A tryptophan in a surface loop is the landmark of this site on a glycosyl hydrolase from Alphaproteobacteria, of which the sequence shown may be a single domain. The binder is a nanobody of 125 residues, numbered sequentially along the chain and not by an antibody scheme. All structures and binding changes described here are computed predictions, not experimental observations.

Target sequence: MPLPEDETINALVSAASLPTRLYAALPSGIWESQDAGVVWSQRSSASALAVAVHPTNADHVVAVTGNGLFESRDGGANWTALARA

Starting design: QVQLVESGGGSVQAGGSLRLSCAASGSLSSIRTLGWFRQAPGKEREGVAALNTGTRSTYYADSVKGRFTVSLDNAKNTVYLQMNSLKPEDTALYYCAASEFPLSPPDDPKNYMYWGQGTQVTVSA

Predicted complex (target, then binder):
Amino acid sequence: MPLPEDETINALVSAASLPTRLYAALPSGIWESQDAGVVWSQRSSASALAVAVHPTNADHVVAVTGNGLFESRDGGANWTALARA
Amino acid sequence: QVQLVESGGGSVQAGGSLRLSCAASGSLSSIRTLGWFRQAPGKEREGVAALNTGTRSTYYADSVKGRFTVSLDNAKNTVYLQMNSLKPEDTALYYCAASEFPLSPPDDPKNYMYWGQGTQVTVSA
Repeated sequence: MPLPEDETINALVSAASLPTRLYAALPSGIWESQDAGVVWSQRSSASALAVAVHPTNADHVVAVTGNGLFESRDGGANWTALARA
Repeated sequence: QVQLVESGGGSVQAGGSLRLSCAASGSLSSIRTLGWFRQAPGKEREGVAALNTGTRSTYYADSVKGRFTVSLDNAKNTVYLQMNSLKPEDTALYYCAASEFPLSPPDDPKNYMYWGQGTQVTVSA
């Protein structure tokens, strides 16, 4: 599915080690694409301000949310808190 | 925002059963994980059971596997914890919790954003 059309994209990153992998931080959540933005999946509904991906591991992502920093090591399928706000 | 209210606690003899309810209200479409935690006097809060709202997969602590069942009724916005074969060691204040993330592992309380006030369960020998 496409990203929501009526939302600001707060951050958009590609994984250096796998450039077809994208992550986007939106008010509606954290979104991931495996095909350079053709199809997107919502990995969390937590409103996100920023996102970063590990330089050598496209599945390792950190997101900034209103509830703190959260990390995934499986491409956003599951998360755990690194720091709470 | 999400509000959670637990009910169904009480006193029961060992071997008995109780069913806890957690009524949820507010922005429920954002919730990806629902969990039950408990805290006995002088102990740390521990994860008991959890449910992923999308996949419906469940998690149970080893100490309650086979005795407790978590379930979700979407029509009533209520998550349940069925507790069978209760033991005195199950005595605790039980909390419902919710997260906007799918979680692995789902038993860490720091991963949950919304919490109820708790309902007391007391199991006598």

The starting design meets the target mostly through CDR3. Its Phe101 lies among the target's Ile30, Ser44, Ala46, Phe70 and the landmark Trp79, while its residues 110, 111 and 113 reach the target's Thr80, Ala81, Asn67 and Phe70. From CDR1, Ser30 and Arg32 hydrogen-bond to the target's Ser45 and Gln42, respectively. Every replacement is made in the binder and compared with the best design so far, initially this one.

## Trial 1: Pro102Trp

Pro102Trp in CDR3 sharply reduces predicted binding. The proline rests against the target's Ala77 and Trp79 and shares a backbone hydrogen bond with Trp79. With tryptophan, the complex has no reliable predicted arrangement, perhaps because the indole is too large to fit so near the target's loop.

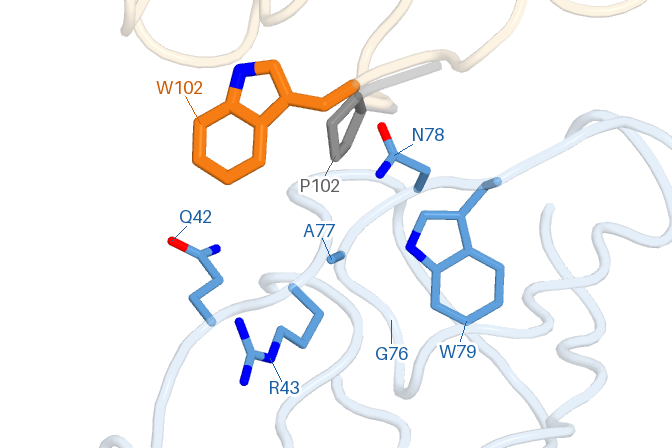
Pro102Trp beside the target's Ala77, Asn78 and Trp79, with the old side chain gray, the new one orange and target residues blue. Each close-up shows one of several predicted models, with close polar atoms joined by dashes; the text goes by what most predictions agree on, which may be fewer bonds.

## Trial 2: Met113His

Met113His, late in CDR3, is predicted to be very harmful. Methionine lies against the target's Asn67 and Phe70, whereas the histidine variant cannot be placed with confidence. A rigid, polar ring is probably a poor substitute for a flexible, nonpolar chain beside Phe70.

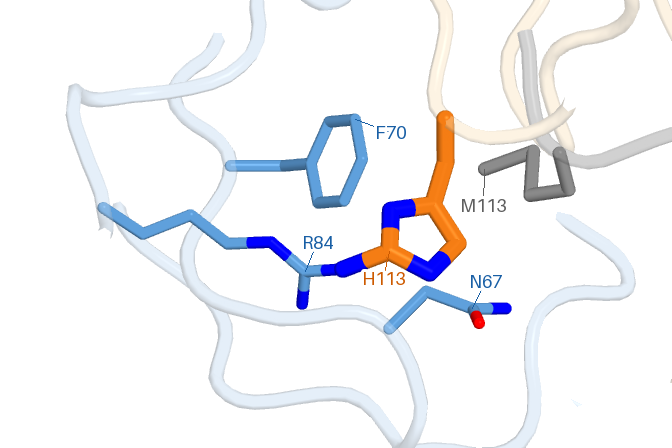
Met113His with the target's Asn67, Phe70 and Arg84.

## Trial 3: Phe101Asn

With Phe101Asn, predicted affinity decreases steeply. The phenyl ring occupies a largely hydrophobic pocket that includes the target's Ile30, Phe70 and Trp79. The variant's placement is uncertain, but a small amide would likely leave that space underfilled and its polar atoms poorly paired.

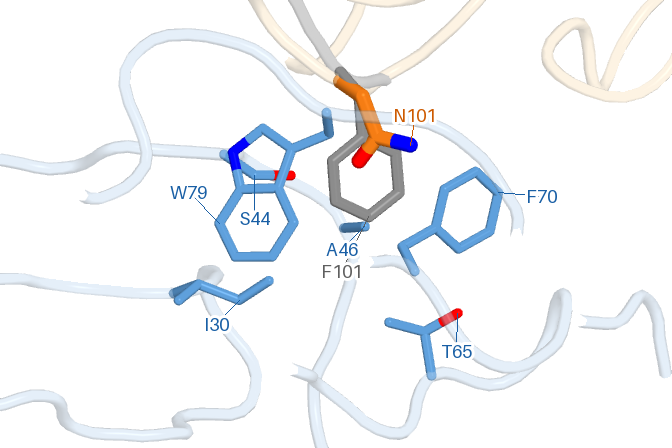
Phe101Asn, laid onto the earlier design's pose, among the target's Ile30, Ser44, Ala46, Phe70 and Trp79.

## Trial 4: Ser30Arg

The CDR1 replacement Ser30Arg scores far below the starting design. Ser30 hydrogen-bonds to the target's Ser45 through its backbone, which arginine could do in principle, yet no dependable binding arrangement emerges. The larger side chain may be hard to accommodate here.

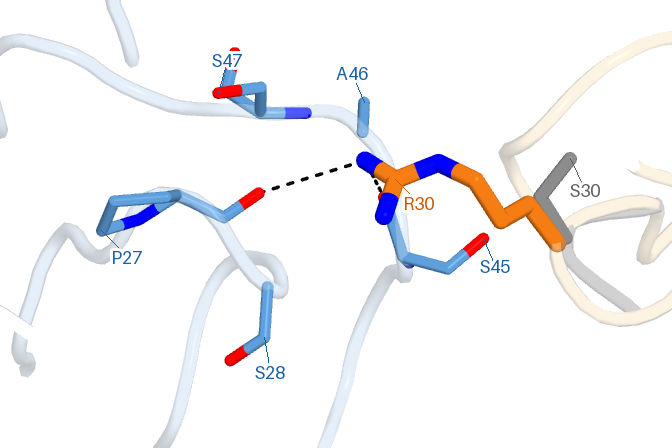
Ser30Arg near the target's Ser45, Ala46 and Ser47.

## Trial 5: Tyr112Phe

Tyr112Phe in CDR3 makes the modelled interaction much weaker. The tyrosine has no persistent contact with the target, yet removing its hydroxyl leaves the docking uncertain. The contacts do not explain this result.

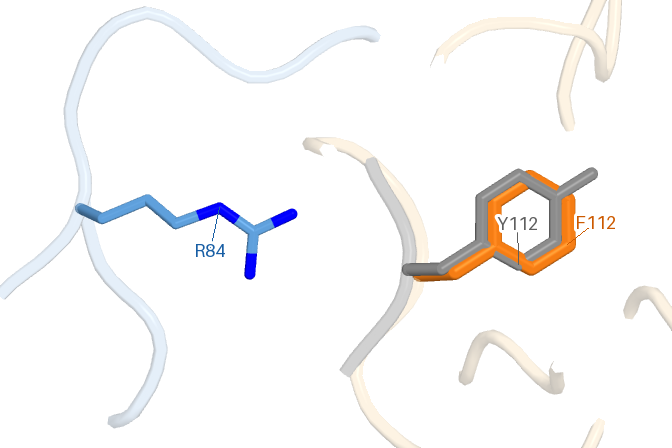
Tyr112Phe with the target's Arg84.

## Trial 6: Leu103Asn

Predicted binding is greatly reduced by Leu103Asn. This CDR3 leucine only grazes the target's Asn78 and Trp79, but the asparagine variant has no trustworthy placement. Such light contact hardly accounts for the loss, so leucine may help support the shape of its own loop.

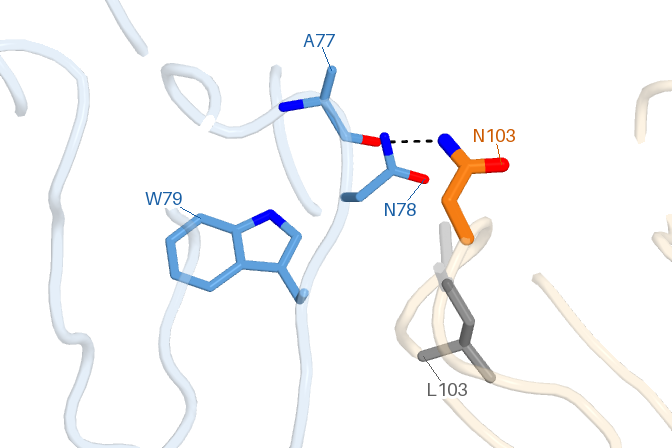
Leu103Asn next to the target's Ala77, Asn78 and Trp79.

## Trial 7: Ser104Gly

Ser104Gly, also in CDR3, is predicted to do substantial harm. Serine sits against the target's Asn78, and with glycine the position of the nanobody is unresolved. Glycine removes the side chain and adds backbone freedom, either of which could unsettle the loop.

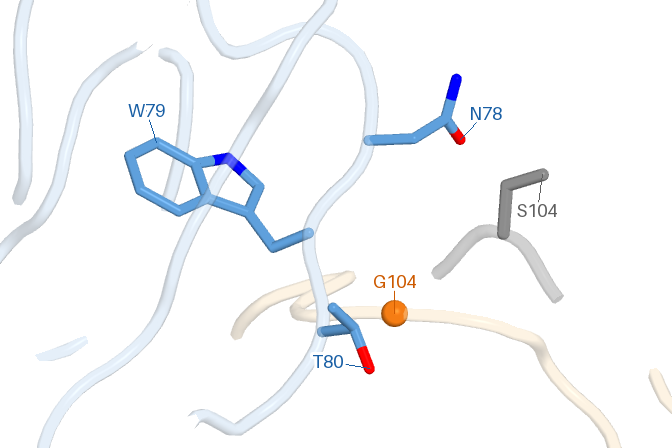
Ser104Gly, laid onto the earlier design's pose, beside the target's Asn78, Trp79 and Thr80.

## Trial 8: Phe101Tyr

Phe101Tyr scores far below the starting design. It keeps the ring that sits among the target's Ile30, Phe70 and Trp79 and adds only a hydroxyl, yet the complex is no longer predicted reliably. The pocket may lack the room or a hydrogen-bond partner for that group.

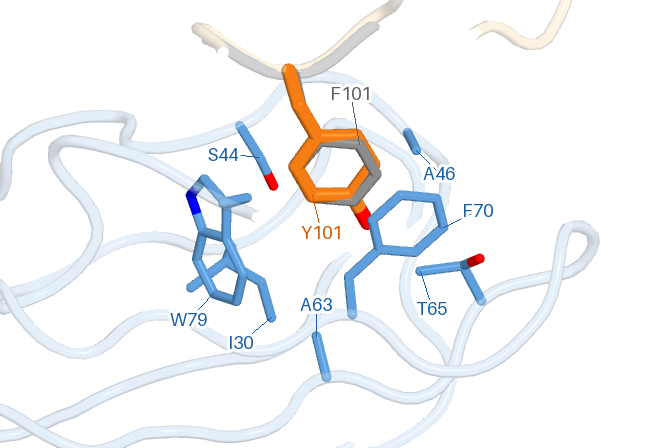
Phe101Tyr with the target's Ile30, Ala63, Thr65, Phe70 and Trp79.

## Trial 9: Phe101Leu

The modelled interaction gets much weaker with Phe101Leu. Leucine is hydrophobic but smaller than the ring it displaces from the target's pocket, and the variant finds no convincing placement. Shape and size appear to matter as well as nonpolar character. The starting design remains the best design so far.

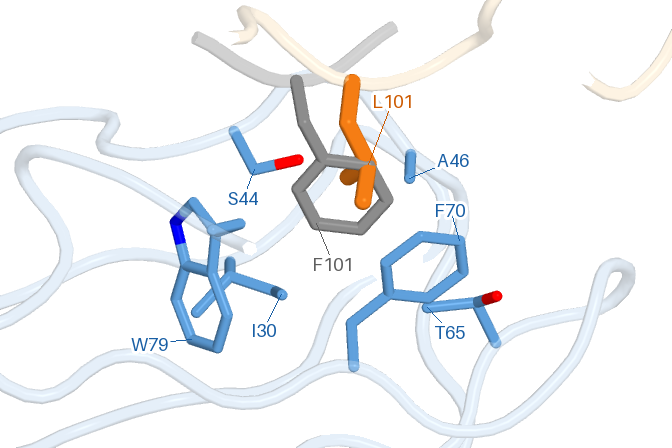
Phe101Leu among the target's Ile30, Ala46, Phe70 and Trp79.

## Trial 10: Ser104Asp

Ser104Asp improves predicted binding and is carried forward. Aspartate lies against the target's Asn78 just as serine does, so no new contact explains the gain. A short, charged side chain may suit this polar neighbor or steady CDR3.

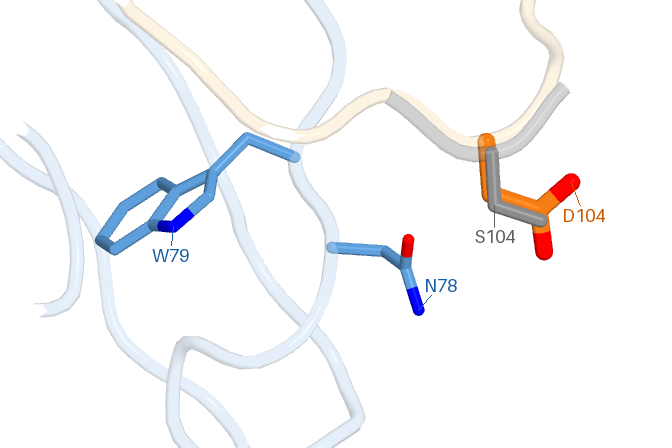
Ser104Asp beside the target's Asn78 and Trp79.

## Trial 11: Thr58Pro

Thr58Pro in CDR2 leaves predicted binding essentially unchanged and is not kept. Neither residue makes lasting contact with the target, which probably explains the tolerance. Elsewhere, the binder's Lys110 gains a hydrogen bond to the backbone of the target's Ala81, without evident benefit.

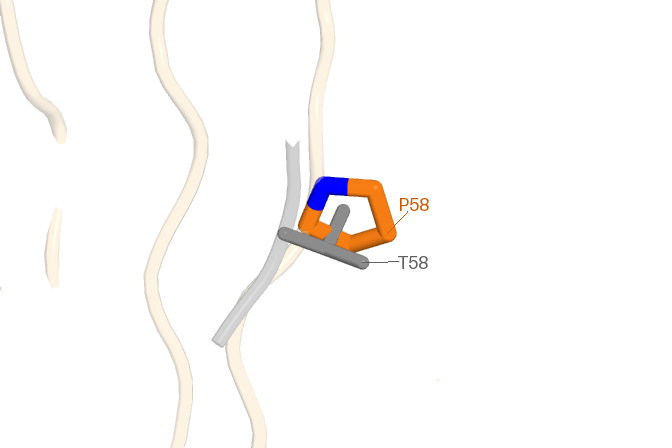
Thr58Pro, with no target residue near enough to be drawn.

## Trial 12: Arg32Tyr

Predicted affinity increases with Arg32Tyr in CDR1, which joins Asp104 in the best design so far. Tyrosine retains arginine's hydrogen bond to the target's Gln42 and also rests against Ser44 and Ser45. The binder's Glu100 gains a hydrogen bond to the target's Asn67 as well. The ring plausibly helps by covering more surface without giving up the polar link.

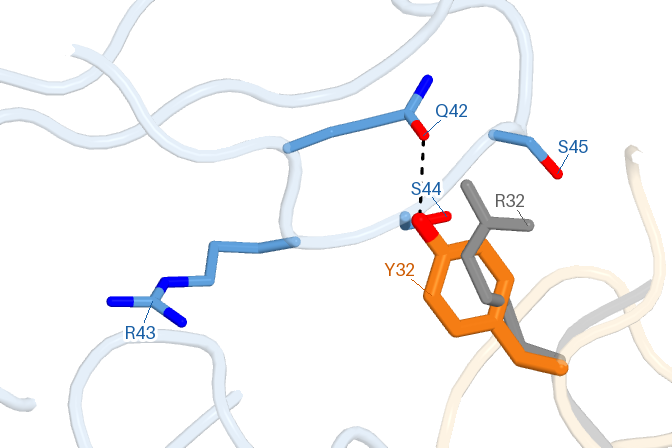
Arg32Tyr along the target's Gln42, Arg43, Ser44 and Ser45.

## Trial 13: Pro102Asn

Pro102Asn is predicted to be helpful and is retained. Proline, in the best design so far, touches the target's Ala77, Asn78 and Trp79. Asparagine keeps the Asn78 contact and the backbone hydrogen bond with Trp79, and trades the other packing for a hydrogen bond to the backbone of Ala77. The binder's Tyr32 now also meets the target's Arg43. Set beside the tryptophan variant, this suggests that a compact side chain able to pair with the target's backbone suits the position.

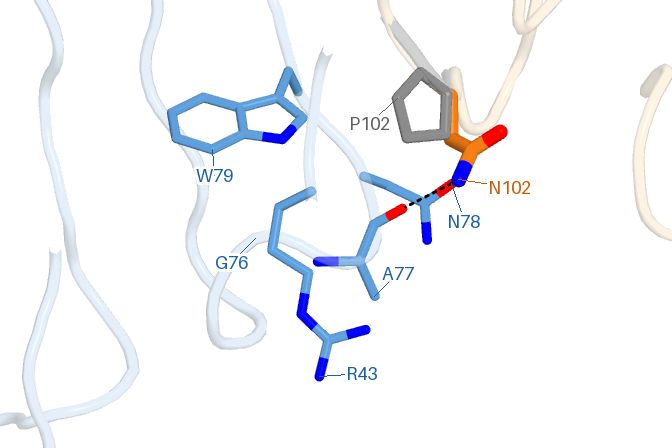
Pro102Asn with the target's Arg43, Ala77, Asn78 and Trp79.

## Trial 14: Glu100Phe

Glu100Phe in CDR3 reduces predicted binding and is dropped. Phenylalanine preserves glutamate's backbone hydrogen bonds to the target's Ser44 and Ser45 and its contact with Ser45 and Ala46, and adds contact with Asn67. However, the binder's Phe101 loses touch with the target's Ile30, and the backbones of the binder's Lys110 and Tyr112 lose hydrogen bonds to the target's Arg84. The ring may shift CDR3, costing more than its local gain.

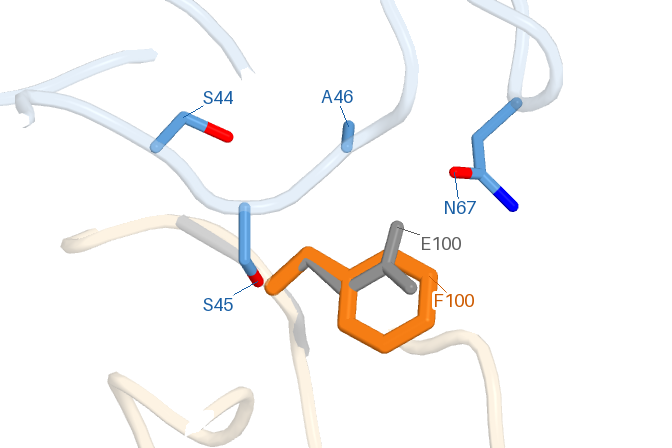
Glu100Phe beside the target's Ser44, Ser45, Ala46 and Asn67.

## Trial 15: Ser30His

Ser30His scores below the best design so far and is set aside. The backbone hydrogen bond to the target's Ser45 survives, but the binder's Lys110 and Tyr112 lose theirs to the target's Arg84. As with arginine, a larger side chain adds no evident contact here and may nudge the whole nanobody.

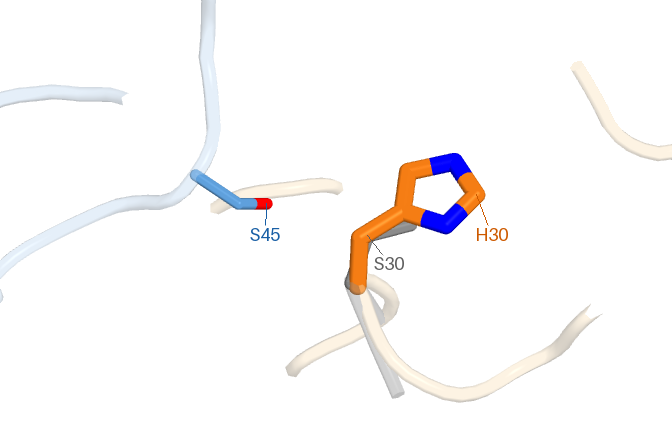
Ser30His with the target's Ser45.

## Trial 16: Phe101Leu

Made now alongside Tyr32, Asn102 and Asp104, Phe101Leu greatly decreases predicted affinity and is not kept. Leucine still touches the target's Ser44, Ala46, Phe70 and Trp79 but no longer reaches Ile30.

The surrounding interface rearranges. The binder's Asp104 leaves the target's Asn78 and hydrogen-bonds through its backbone to Trp79 and Thr80, while the binder's Asn111 meets the target's Phe70. The binder's Tyr32 and Lys110 lose their hydrogen bonds to the target's Gln42 and Arg84, respectively. The new contacts apparently cannot make up for an incompletely filled pocket.

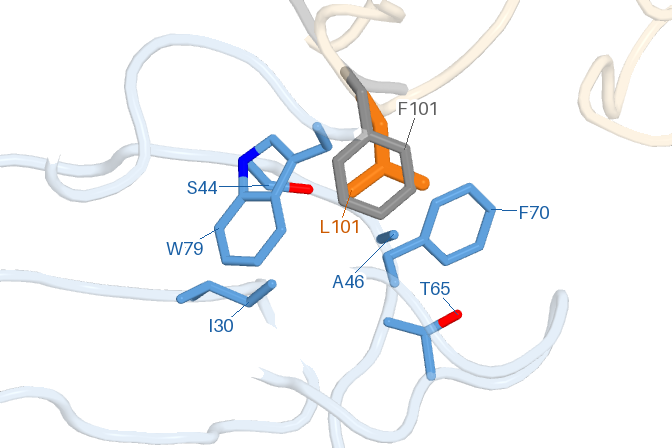
Phe101Leu with the target's Ile30, Ser44, Ala46, Phe70 and Trp79.

## Trial 17: Met113Ala

Met113Ala greatly weakens the modelled interaction, so methionine stays. Alanine still touches the target's Asn67 but falls short of Phe70. The binder's Tyr32 also loses contact with the target's Arg43, and the backbone hydrogen bonds from the binder's Lys110 and Tyr112 to Arg84 disappear. Together with the histidine result, this points to a need for a long, nonpolar side chain against Phe70.

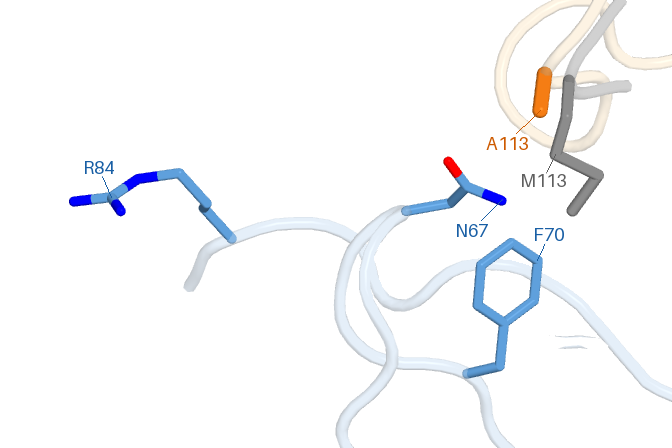
Met113Ala near the target's Asn67, Phe70 and Arg84.

## Trial 18: Thr33Val

Thr33Val in CDR1 is predicted to be about neutral and is not adopted. The residues are similar in shape, and neither touches the target consistently. The binder's Tyr32 loses its hydrogen bond to the target's Gln42, and Phe101 its contact with the target's Ile30, so neither loss necessarily lowers predicted affinity.

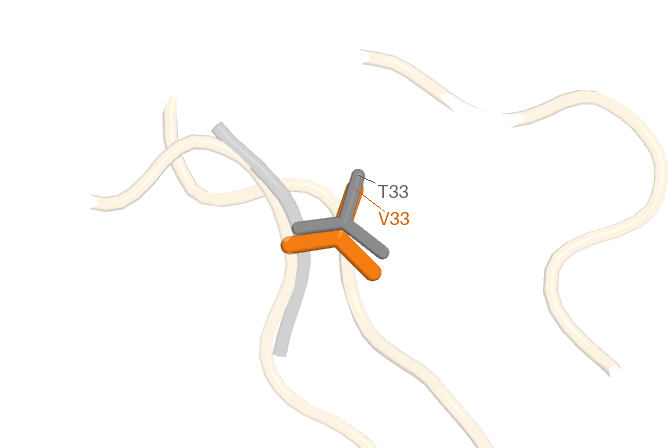
Thr33Val, with no target residue close enough to appear.

## The final design

The best design overall comes from trial 13 and carries Arg32Tyr, Pro102Asn and Ser104Asp. It scores far above the starting design, and its interface is predicted with confidence.

Final sequence: QVQLVESGGGSVQAGGSLRLSCAASGSLSSIYTLGWFRQAPGKEREGVAALNTGTRSTYYADSVKGRFTVSLDNAKNTVYLQMNSLKPEDTALYYCAASEFNLDPPDDPKNYMYWGQGTQVTVSA

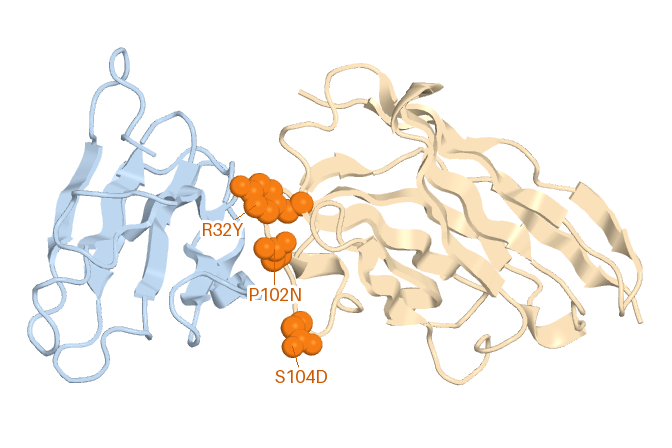
The whole final complex, with the target pale blue, the binder pale orange and the side chains that differ from the start as orange spheres.

## What this target wants

The predictions favor an interface built around the binder's Phe101, in the pocket formed by the target's Ile30, Ser44, Ala46, Phe70 and Trp79, with the long, nonpolar Met113 against Asn67 and Phe70. Around that core they favor a compact hydrogen-bonding residue at binder position 102, asparagine here, to reach the backbone of the target's Ala77. They also favor aspartate at 104 beside the target's Asn78, and tyrosine at 32 along the target's Gln42 to Ser45.

Backbone hydrogen bonds carry much of the rest: from the binder's Ser30 and Glu100 to the target's Ser44–Ser45 segment, from Asn102 to the target's Trp79, and from Lys110 and Tyr112 to the target's Arg84. The binder's Asn111 adds a hydrogen bond to the backbone of the target's Ala81.

The predictions argue against smaller or more polar residues at 101 and 113, large side chains at 30 and 102, phenylalanine at 100 and glycine at 104. They also favor leaving the binder's Leu103 and Tyr112 in place, although their side chains show little direct contact with the target.